# Substitutions in a nanobody against VapC ribonuclease Y4jK

Target, VapC ribonuclease Y4jK from Sinorhizobium fredii: MIVLDTNVISELWKAEPDRAVLAWIDAQMIETLYLSAITVAELRFGLAAMPAGKRRTIFQNRLEGEVLPALAGRVLPFDLDASRSYADLMAQAKTSGKVIGKADGYIAATAVAHGFMVATRDTSPFEAAGLDIINPWEPA

Starting nanobody, numbered sequentially along the chain: QLQLVESGGGLVQAGGSLRLSCTASGSAYRMGWFRQGPGKEREFVAYIIVRDGSTYYADSVKGRFTISRDNAKNTLYLQMNSLKSEDTAVYYCAAAGLFQPDYYVWGKGTRVTVSS

In silico complex, binder last:
């Protein structure tokens, strides 16, 4: 079970996404893929901040009409179990001198609470949390 | 990498039928047919959501064209009935994943000519 970080989705939304990321996502079973509600919030904000136009409308329709319905039951909330994981993760990062952004911390804590892997480009915040990490840009 | 190969194009008289095929080398979330007529921009024809079989059609082809898929053969079909001269085009198969808003894999196309 894999939580997709926001940067994976953002890469797939580019005109020319990275070939390794494309190959990786195409190889996954959709049933194993999860999003944090924090990632959904970031994606919705990014689209709301775009200029009005065809691109914004297409991307909103894909997110709201296709992605979210296909992931029904697999958009993970930040709940009380995740809040304990957040406290432990952020405290460990502080002790190690690592900086984890709040959004990254919430996503990581959600994954930890479920025992799930994280797919992301920047592995250092999640390695600090002791998570199993997949970097779709660099297979292996 | 996912590859798409179309076949089944040809010459057909108005009112006739053709079935186009598109064989895929891997899986996709959404597969569709597009077409480009002489002097026109490429236009949407139909798509299918692979997982649940949901279909969507351009208004110009509703009731005449049927999109379907054979999961065992990994093959997309477009059944074209009651063909009209304005259906003359190169027909392209296209595929996208769940998280890609645009189609990112395209076939080379198969030509359909509808004669009067």
């Amino acid at each position: 079970m894999i939580v997709l970080d926001t940067n994976v989705i953002s890469e797939l939304w580019k005109a020319e996404p990275d070939r390794a990321v494309l190959a990786w996502i195409d190889a996954q079973m959709i049933e194993t893929l999860y999003l944090s509600a924090i990632t959904v919030a970031e994606l919705r904000f990014g689209l709301a901040a775009m200029p009005a136009g065809k691109r914004r409308t297409i991307f909103q329709n894909r997110l709201e009409g296709e992605v979210l319905p296909a992931l029904a039951g697999r958009v993970l909330p930040f709940d009380l179990d995740a809040s304990r994981s957040y406290a432990d993760l952020m405290a460990q990062a502080k002790t190690s001198g690592k900086v984890i952004g709040k959004a990254d911390g919430y996503i990581a804590a959600t994954a930890v609470a479920h025992g799930f892997m994280v797919a992301t480009r920047d592995t250092s915040p999640f390695e600090a949390a002791g998570l199993d990490i997949i970097n779709p840009w660099e297979p292996a | 990498q996912l590859q798409l190969v179309e076949s089944g194009g040809g010459l057909v008289q108005a009112g006739g039928s053709l079935r186009l095929s598109c064989t895929a080398s891997g899986s996709a979330y959404r597969m569709g047919w597009f077409r480009q007529g002489p002097g026109k921009e490429r236009e949407f024809v139909a798509y299918i959501i692979v997982r649940d079989g949901s279909t969507y059609y351009a208004d110009s082809v509703k009731g005449r064209f049927t999109i379907s898929r054979d999961n065992a053969k990994n093959t997309l079909y477009l059944q074209m009935n009651s063909l009209k001269s304005e259906d003359t085009a190169v027909y392209y198969c296209a595929a996208a994943g769940l998280f890609q808003p645009d189609y990112y894999v395209w076939g080379k196309g198969t030509r359909v000519t509808v004669s009067s």

All structures and outcomes here reflect a computational prediction of the interface, not a laboratory measurement.

## Design 1: S27E

Binder S27, which only grazed target D26, became glutamate. The substitution was predicted to be neutral, and the starting nanobody remained the baseline. E27 found no lasting partner, so its charge probably stayed clear of the target's aspartate.

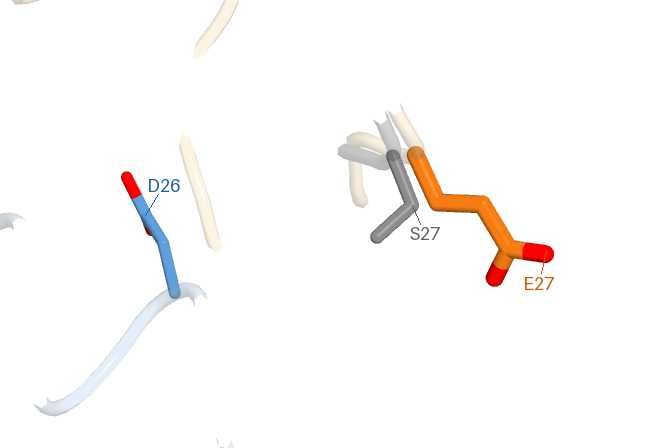
S27E is shown near target D26, with the old side chain in gray, the new one in orange and the target in blue. In every panel, a dashed line is a polar contact in that particular model; the description keeps to bonds found in a majority of the models.

## Design 2: R30K

Lysine replaced binder R30, which formed a salt bridge with target E66 and lay against the like-charged target R62. The design ranked about level with the baseline and was not kept. K30 preserved the salt bridge and remained near target R62, suggesting that either positive side chain could serve here.

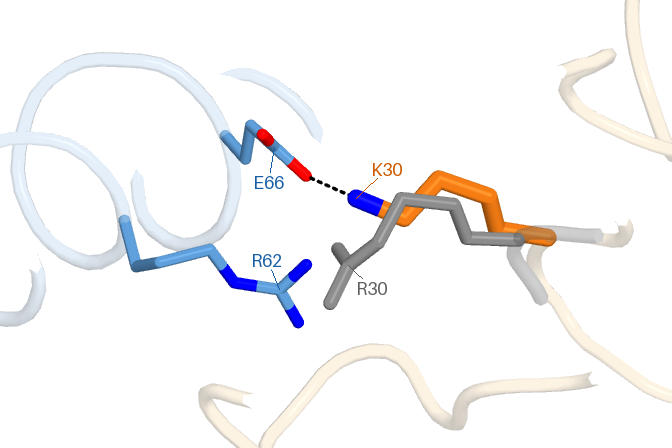
R30K is shown with target R62 and E66.

## Design 3: R30D+R51D+F99I

Aspartates replaced binder R30, the partner of target E66, and binder R51, which brushed target A70. Isoleucine replaced binder F99, which sat among target L4, I9, I25, L33, V67 and L71 and made a backbone hydrogen bond to target W13.

The combination was predicted to be strongly deleterious and was dropped. The nanobody could no longer be placed reliably. An aspartate facing target E66 may have been repelled, but the effects of the three substitutions could not be separated.

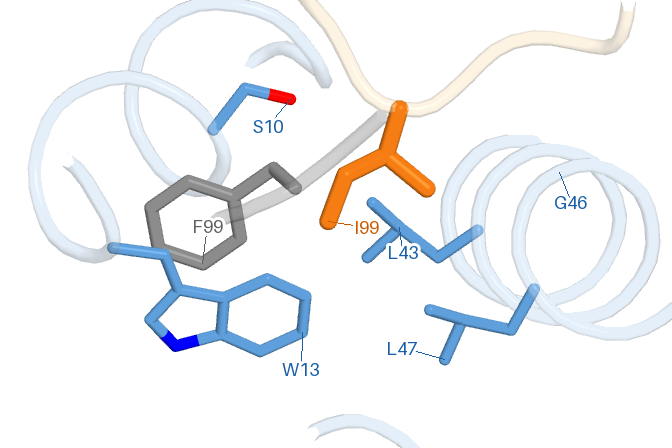
F99I is shown with target S10, W13, L43, G46 and L47, with the old binder superimposed on the new pose.

## Design 4: Y47K

Binder Y47, in marginal contact with target E66, became lysine. Predicted affinity was essentially unchanged, and the baseline stood. K47 formed a salt bridge with target E66 but also approached target R62, so attraction and repulsion may have cancelled.

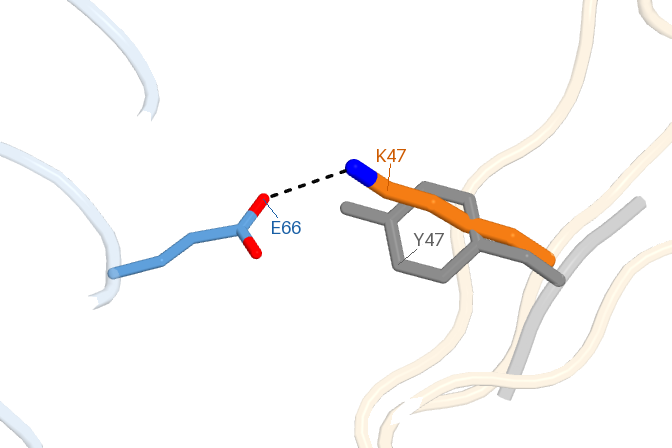
Y47K is shown with target E66.

## Design 5: Y104G

Glycine replaced binder Y104, which rested on target L22 and hydrogen-bonded to target D26. The design ranked slightly higher and became the baseline.

G104 made no persistent contact, and binder F99 lost its backbone hydrogen bond to target W13. However, binder Y47 gained a hydrogen bond to target E66, and binder I49 settled against the same residue. Removing the ring may have let the nanobody seat a little differently, with gains that narrowly outweighed the losses.

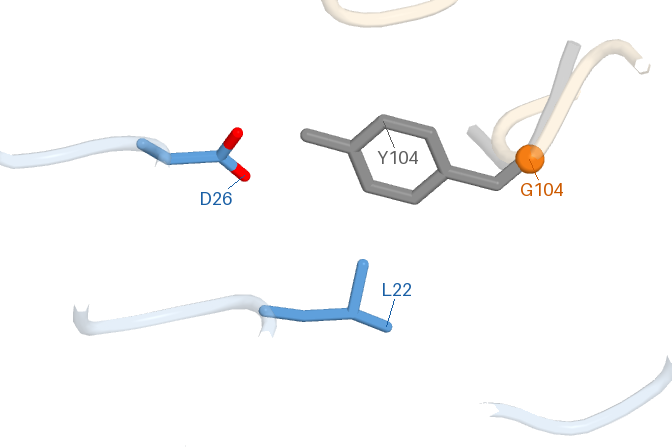
Y104G is shown with target L22 and D26.

## Design 6: Q100M

Binder Q100, which lay against target L22, became methionine. Predicted affinity fell sharply, and glutamine was retained. No dependable binding pose emerged. Methionine would ordinarily suit a leucine neighbor, so the contacts did not explain this result.

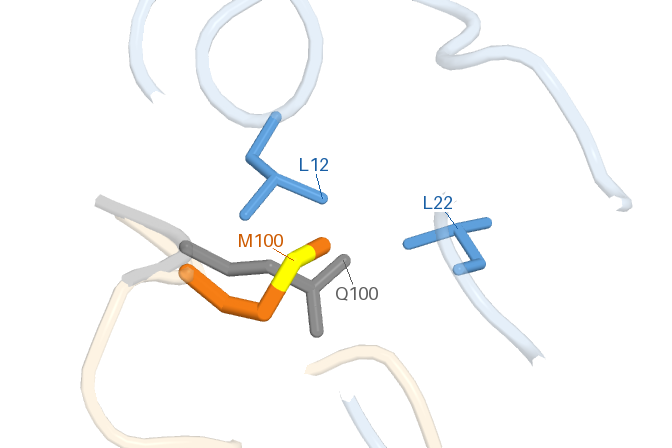
Q100M is shown with target L12 and L22.

## Design 7: R51K+F99L+P101L

Binder R51, now in a salt bridge with target E31, became lysine. Leucines replaced binder F99, which occupied the hydrophobic patch around target I25 and V67, and binder P101, which touched target W13, F59 and R62. The modelled interface improved, and all three substitutions entered the baseline.

The nanobody shifted its position. K51 hydrogen-bonded to the backbone of target A27 and leaned on target M29. L99 touched much less of the patch, keeping target I25, but restored the backbone hydrogen bond to target W13. L101 kept the proline's partners, including a backbone hydrogen bond to target R62, and also reached target L47 and L63.

Elsewhere, binder Y29 moved from target E66 to D26, binder F44 met target E66, and binder E41 paired with target K54. Binder R30 drew away from the like-charged target R62. The benefit plausibly came from this overall reseating, although this design alone could not assign it to any one substitution.

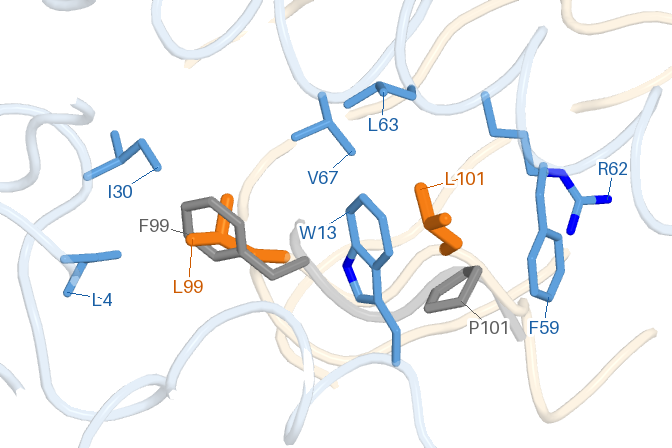
F99L+P101L is shown with target L4, W13, I30, F59, R62, L63 and V67.

## Design 8: L99F

Binder L99, which touched target I25 and made a backbone hydrogen bond to target W13, reverted to phenylalanine. The reversion was predicted to be harmful, so leucine stayed.

The ring kept the hydrogen bond and again spread across target L4, I9, L12, I25, I30, L33, V67 and L71. Yet the pose shifted, binder Y29, E41 and F44 lost their recent partners, and binder R30 returned toward target R62. This comparison isolated a contribution from leucine at position 99. The larger ring probably bought its local contacts at the expense of the fit elsewhere.

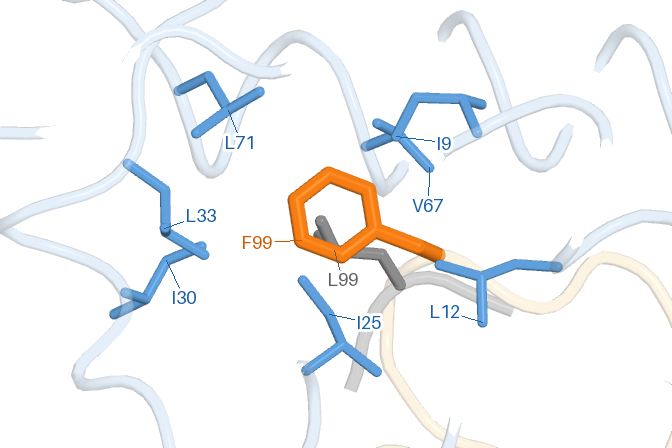
L99F is shown with target I9, L12, I25, I30, L33, V67 and L71.

## Design 9: Y103W

Tryptophan replaced binder Y103, which lay against target R62 and E66 and hydrogen-bonded to the latter. The design ranked lower and was set aside.

W103 only skimmed target A15 and R62, and a shift in pose again cost contacts of binder Y29, E41 and F44. Tyrosine can offer a flat face to arginine and a hydroxyl to glutamate, an arrangement the bulkier indole probably could not reproduce.

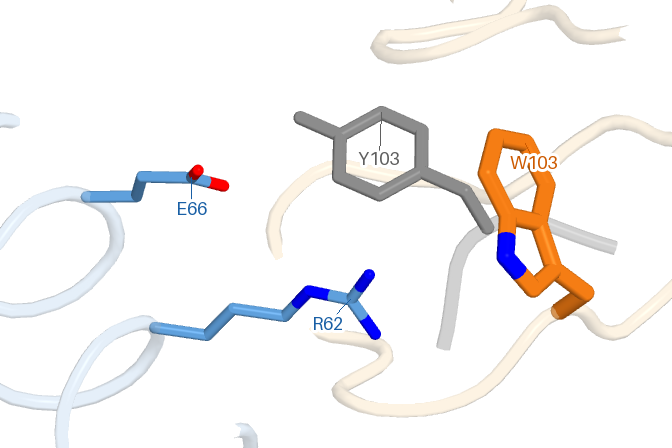
Y103W is shown with target R62 and E66.

## Design 10: I49F+Y56I

Binder I49, in contact with target I30, became phenylalanine, while binder Y56, resting on target P69 and A70, became isoleucine. Predicted affinity rose, and the pair joined the baseline.

F49 spanned target I30 and A70, I56 preserved the tyrosine's contacts, and binder L99 now also reached target I30. Closer nonpolar packing around target I30 and A70 was a likely reason, though neither substitution was tested alone.

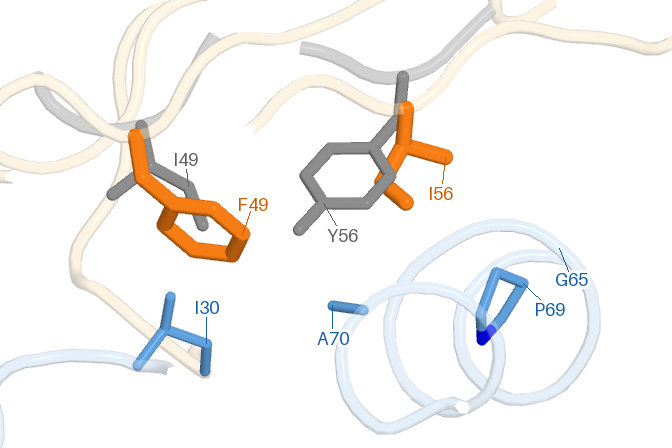
I49F+Y56I is shown with target I30, G65, P69 and A70.

## Design 11: L101P+D102V+Y103F

Binder L101, D102 and Y103 became proline, valine and phenylalanine. L101 had touched target W13, F59 and R62. D102 had formed a salt bridge with target R55 beside target F59, and Y103 had engaged target R62 and E66.

The modelled interface deteriorated severely, and the baseline was kept. The nanobody had no well-defined placement. The substitutions removed a long nonpolar side chain, a charge and a hydroxyl together, and any of these losses could have contributed.

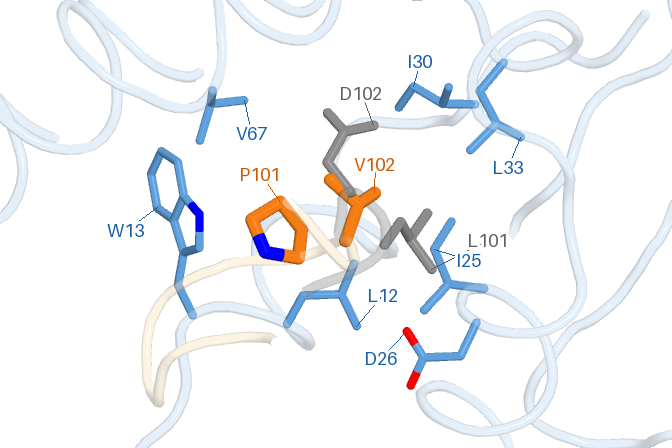
L101P+D102V is shown with target L12, W13, I25, D26, I30, L33 and V67, with the old binder overlaid on the new pose.

## Design 12: F49L+D52I

Leucine replaced binder F49, which bridged target I30 and A70. Isoleucine replaced binder D52, which touched target M29 near the like-charged target E31. The pair was predicted to be deleterious and was not adopted.

In a shifted pose, L49 kept only target A70, which I52 scarcely reached. Binder F44 lost its contact with target E66, and binder Y47 lost its hydrogen bond to that residue's backbone. Any relief of charge repulsion was apparently outweighed by lost contacts, with either substitution possibly responsible.

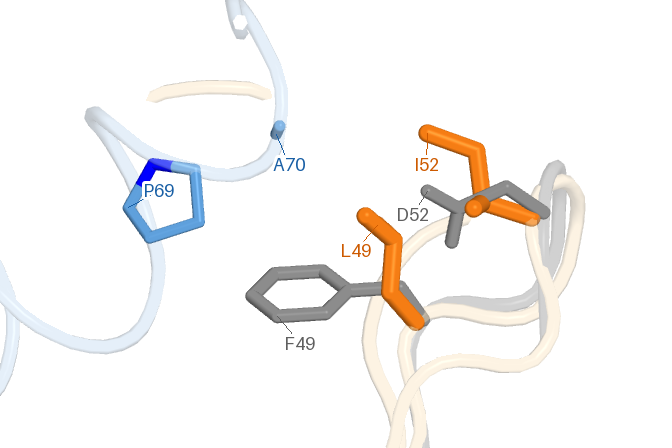
F49L+D52I is shown with target P69 and A70, with the old binder superimposed on the new pose.

## Design 13: I56K

Binder I56, which covered target P69 and A70, became lysine. The design ranked far lower, leaving the baseline unchanged.

K56 held no stable contact, and the interactions of binder Y29, F44 and Y47 were disturbed. Both tyrosine and isoleucine had fitted here, suggesting that this small nonpolar patch accepted different shapes but offered a charged group no compensation for leaving water.

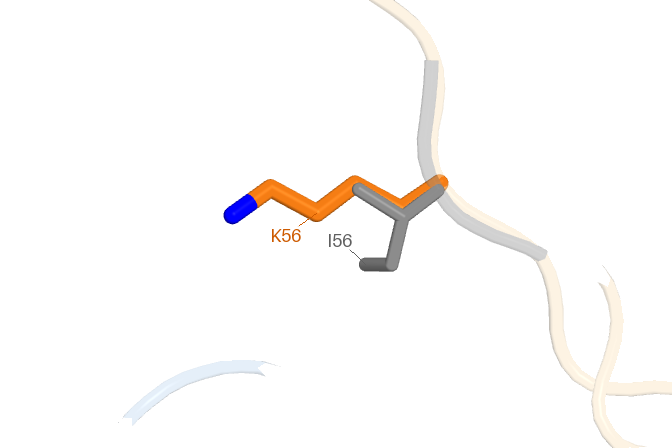
I56K is shown with the old binder overlaid on the new pose and no target residue near enough to draw.

## Design 14: Y47R+K51S

Arginine replaced binder Y47, which lay on target E66 and hydrogen-bonded to its backbone. Serine replaced binder K51, which reached target M29 and the backbone of target A27. The combination was predicted to be very harmful and was discarded.

R47 made only glancing contact with target G65 and E66, and S51 had no steady partner. Serine was probably too short, and arginine may have been a poor stand-in for the ring. Their shares remained uncertain, especially as lysine at position 47 had been predicted to be harmless in the starting pose.

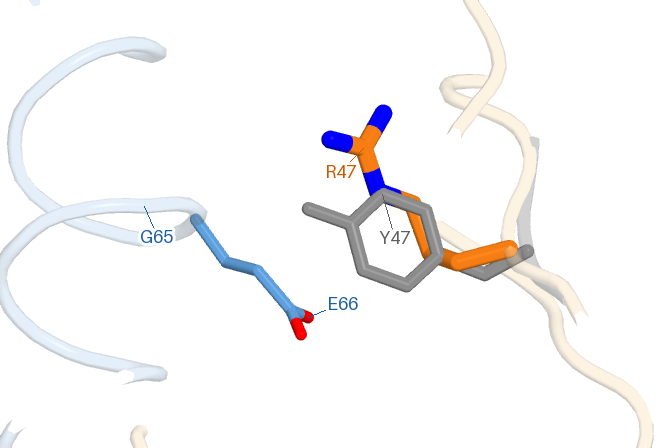
Y47R is shown with target G65 and E66, with the old binder superimposed on the new pose.

## The final nanobody

Design 10 was the best overall, carrying I49F+R51K+Y56I+F99L+P101L+Y104G. It ranked far higher than the starting nanobody, and its interface was predicted with moderate confidence.

Final sequence: QLQLVESGGGLVQAGGSLRLSCTASGSAYRMGWFRQGPGKEREFVAYIFVKDGSTIYADSVKGRFTISRDNAKNTLYLQMNSLKSEDTAVYYCAAAGLLQLDYGVWGKGTRVTVSS

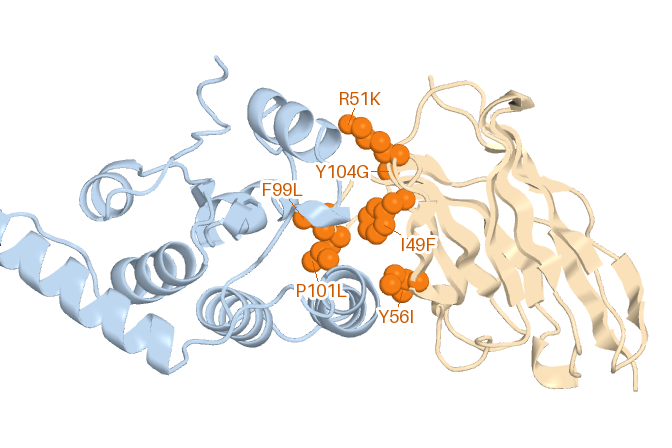
The whole final complex is shown with the target in pale blue, the binder in pale orange and the side chains that differ from the start as orange spheres.

## What the target wanted from a binder

The predictions favored an interface centered on binder residues 98 to 103, set against a largely helical surface. Binder L98 and L99 covered the region of target I25 and I30, with leucine preferred to phenylalanine at 99. Binder Q100 met target L12 and L22, and binder L101 lay against target W13, F59 and R62. The loop ended in polar partners, an acid at 102 for target R55 and a tyrosine at 103 for target R62 and E66. The preferences at 99, 100 and 103 rested on single substitutions, and those at 101 and 102 only on combinations.

Around this loop, the favored design placed nonpolar side chains at binder positions 49 and 56, over target I30, P69 and A70. Target E66 was met by a positive charge at binder position 30 and by the rings of binder F44 and Y47, while binder K51 reached the backbone of target A27.

The predictions disfavored lysine at binder position 56, methionine at 100 and tryptophan at 103. They also disfavored combinations that put acids at 30 and 51, shortened the side chain at 49, paired arginine at 47 with serine at 51, or stripped the polar groups from 102 and 103. Overall, they favored side chains that suited the pose of the whole nanobody, even where a larger one touched more of the target.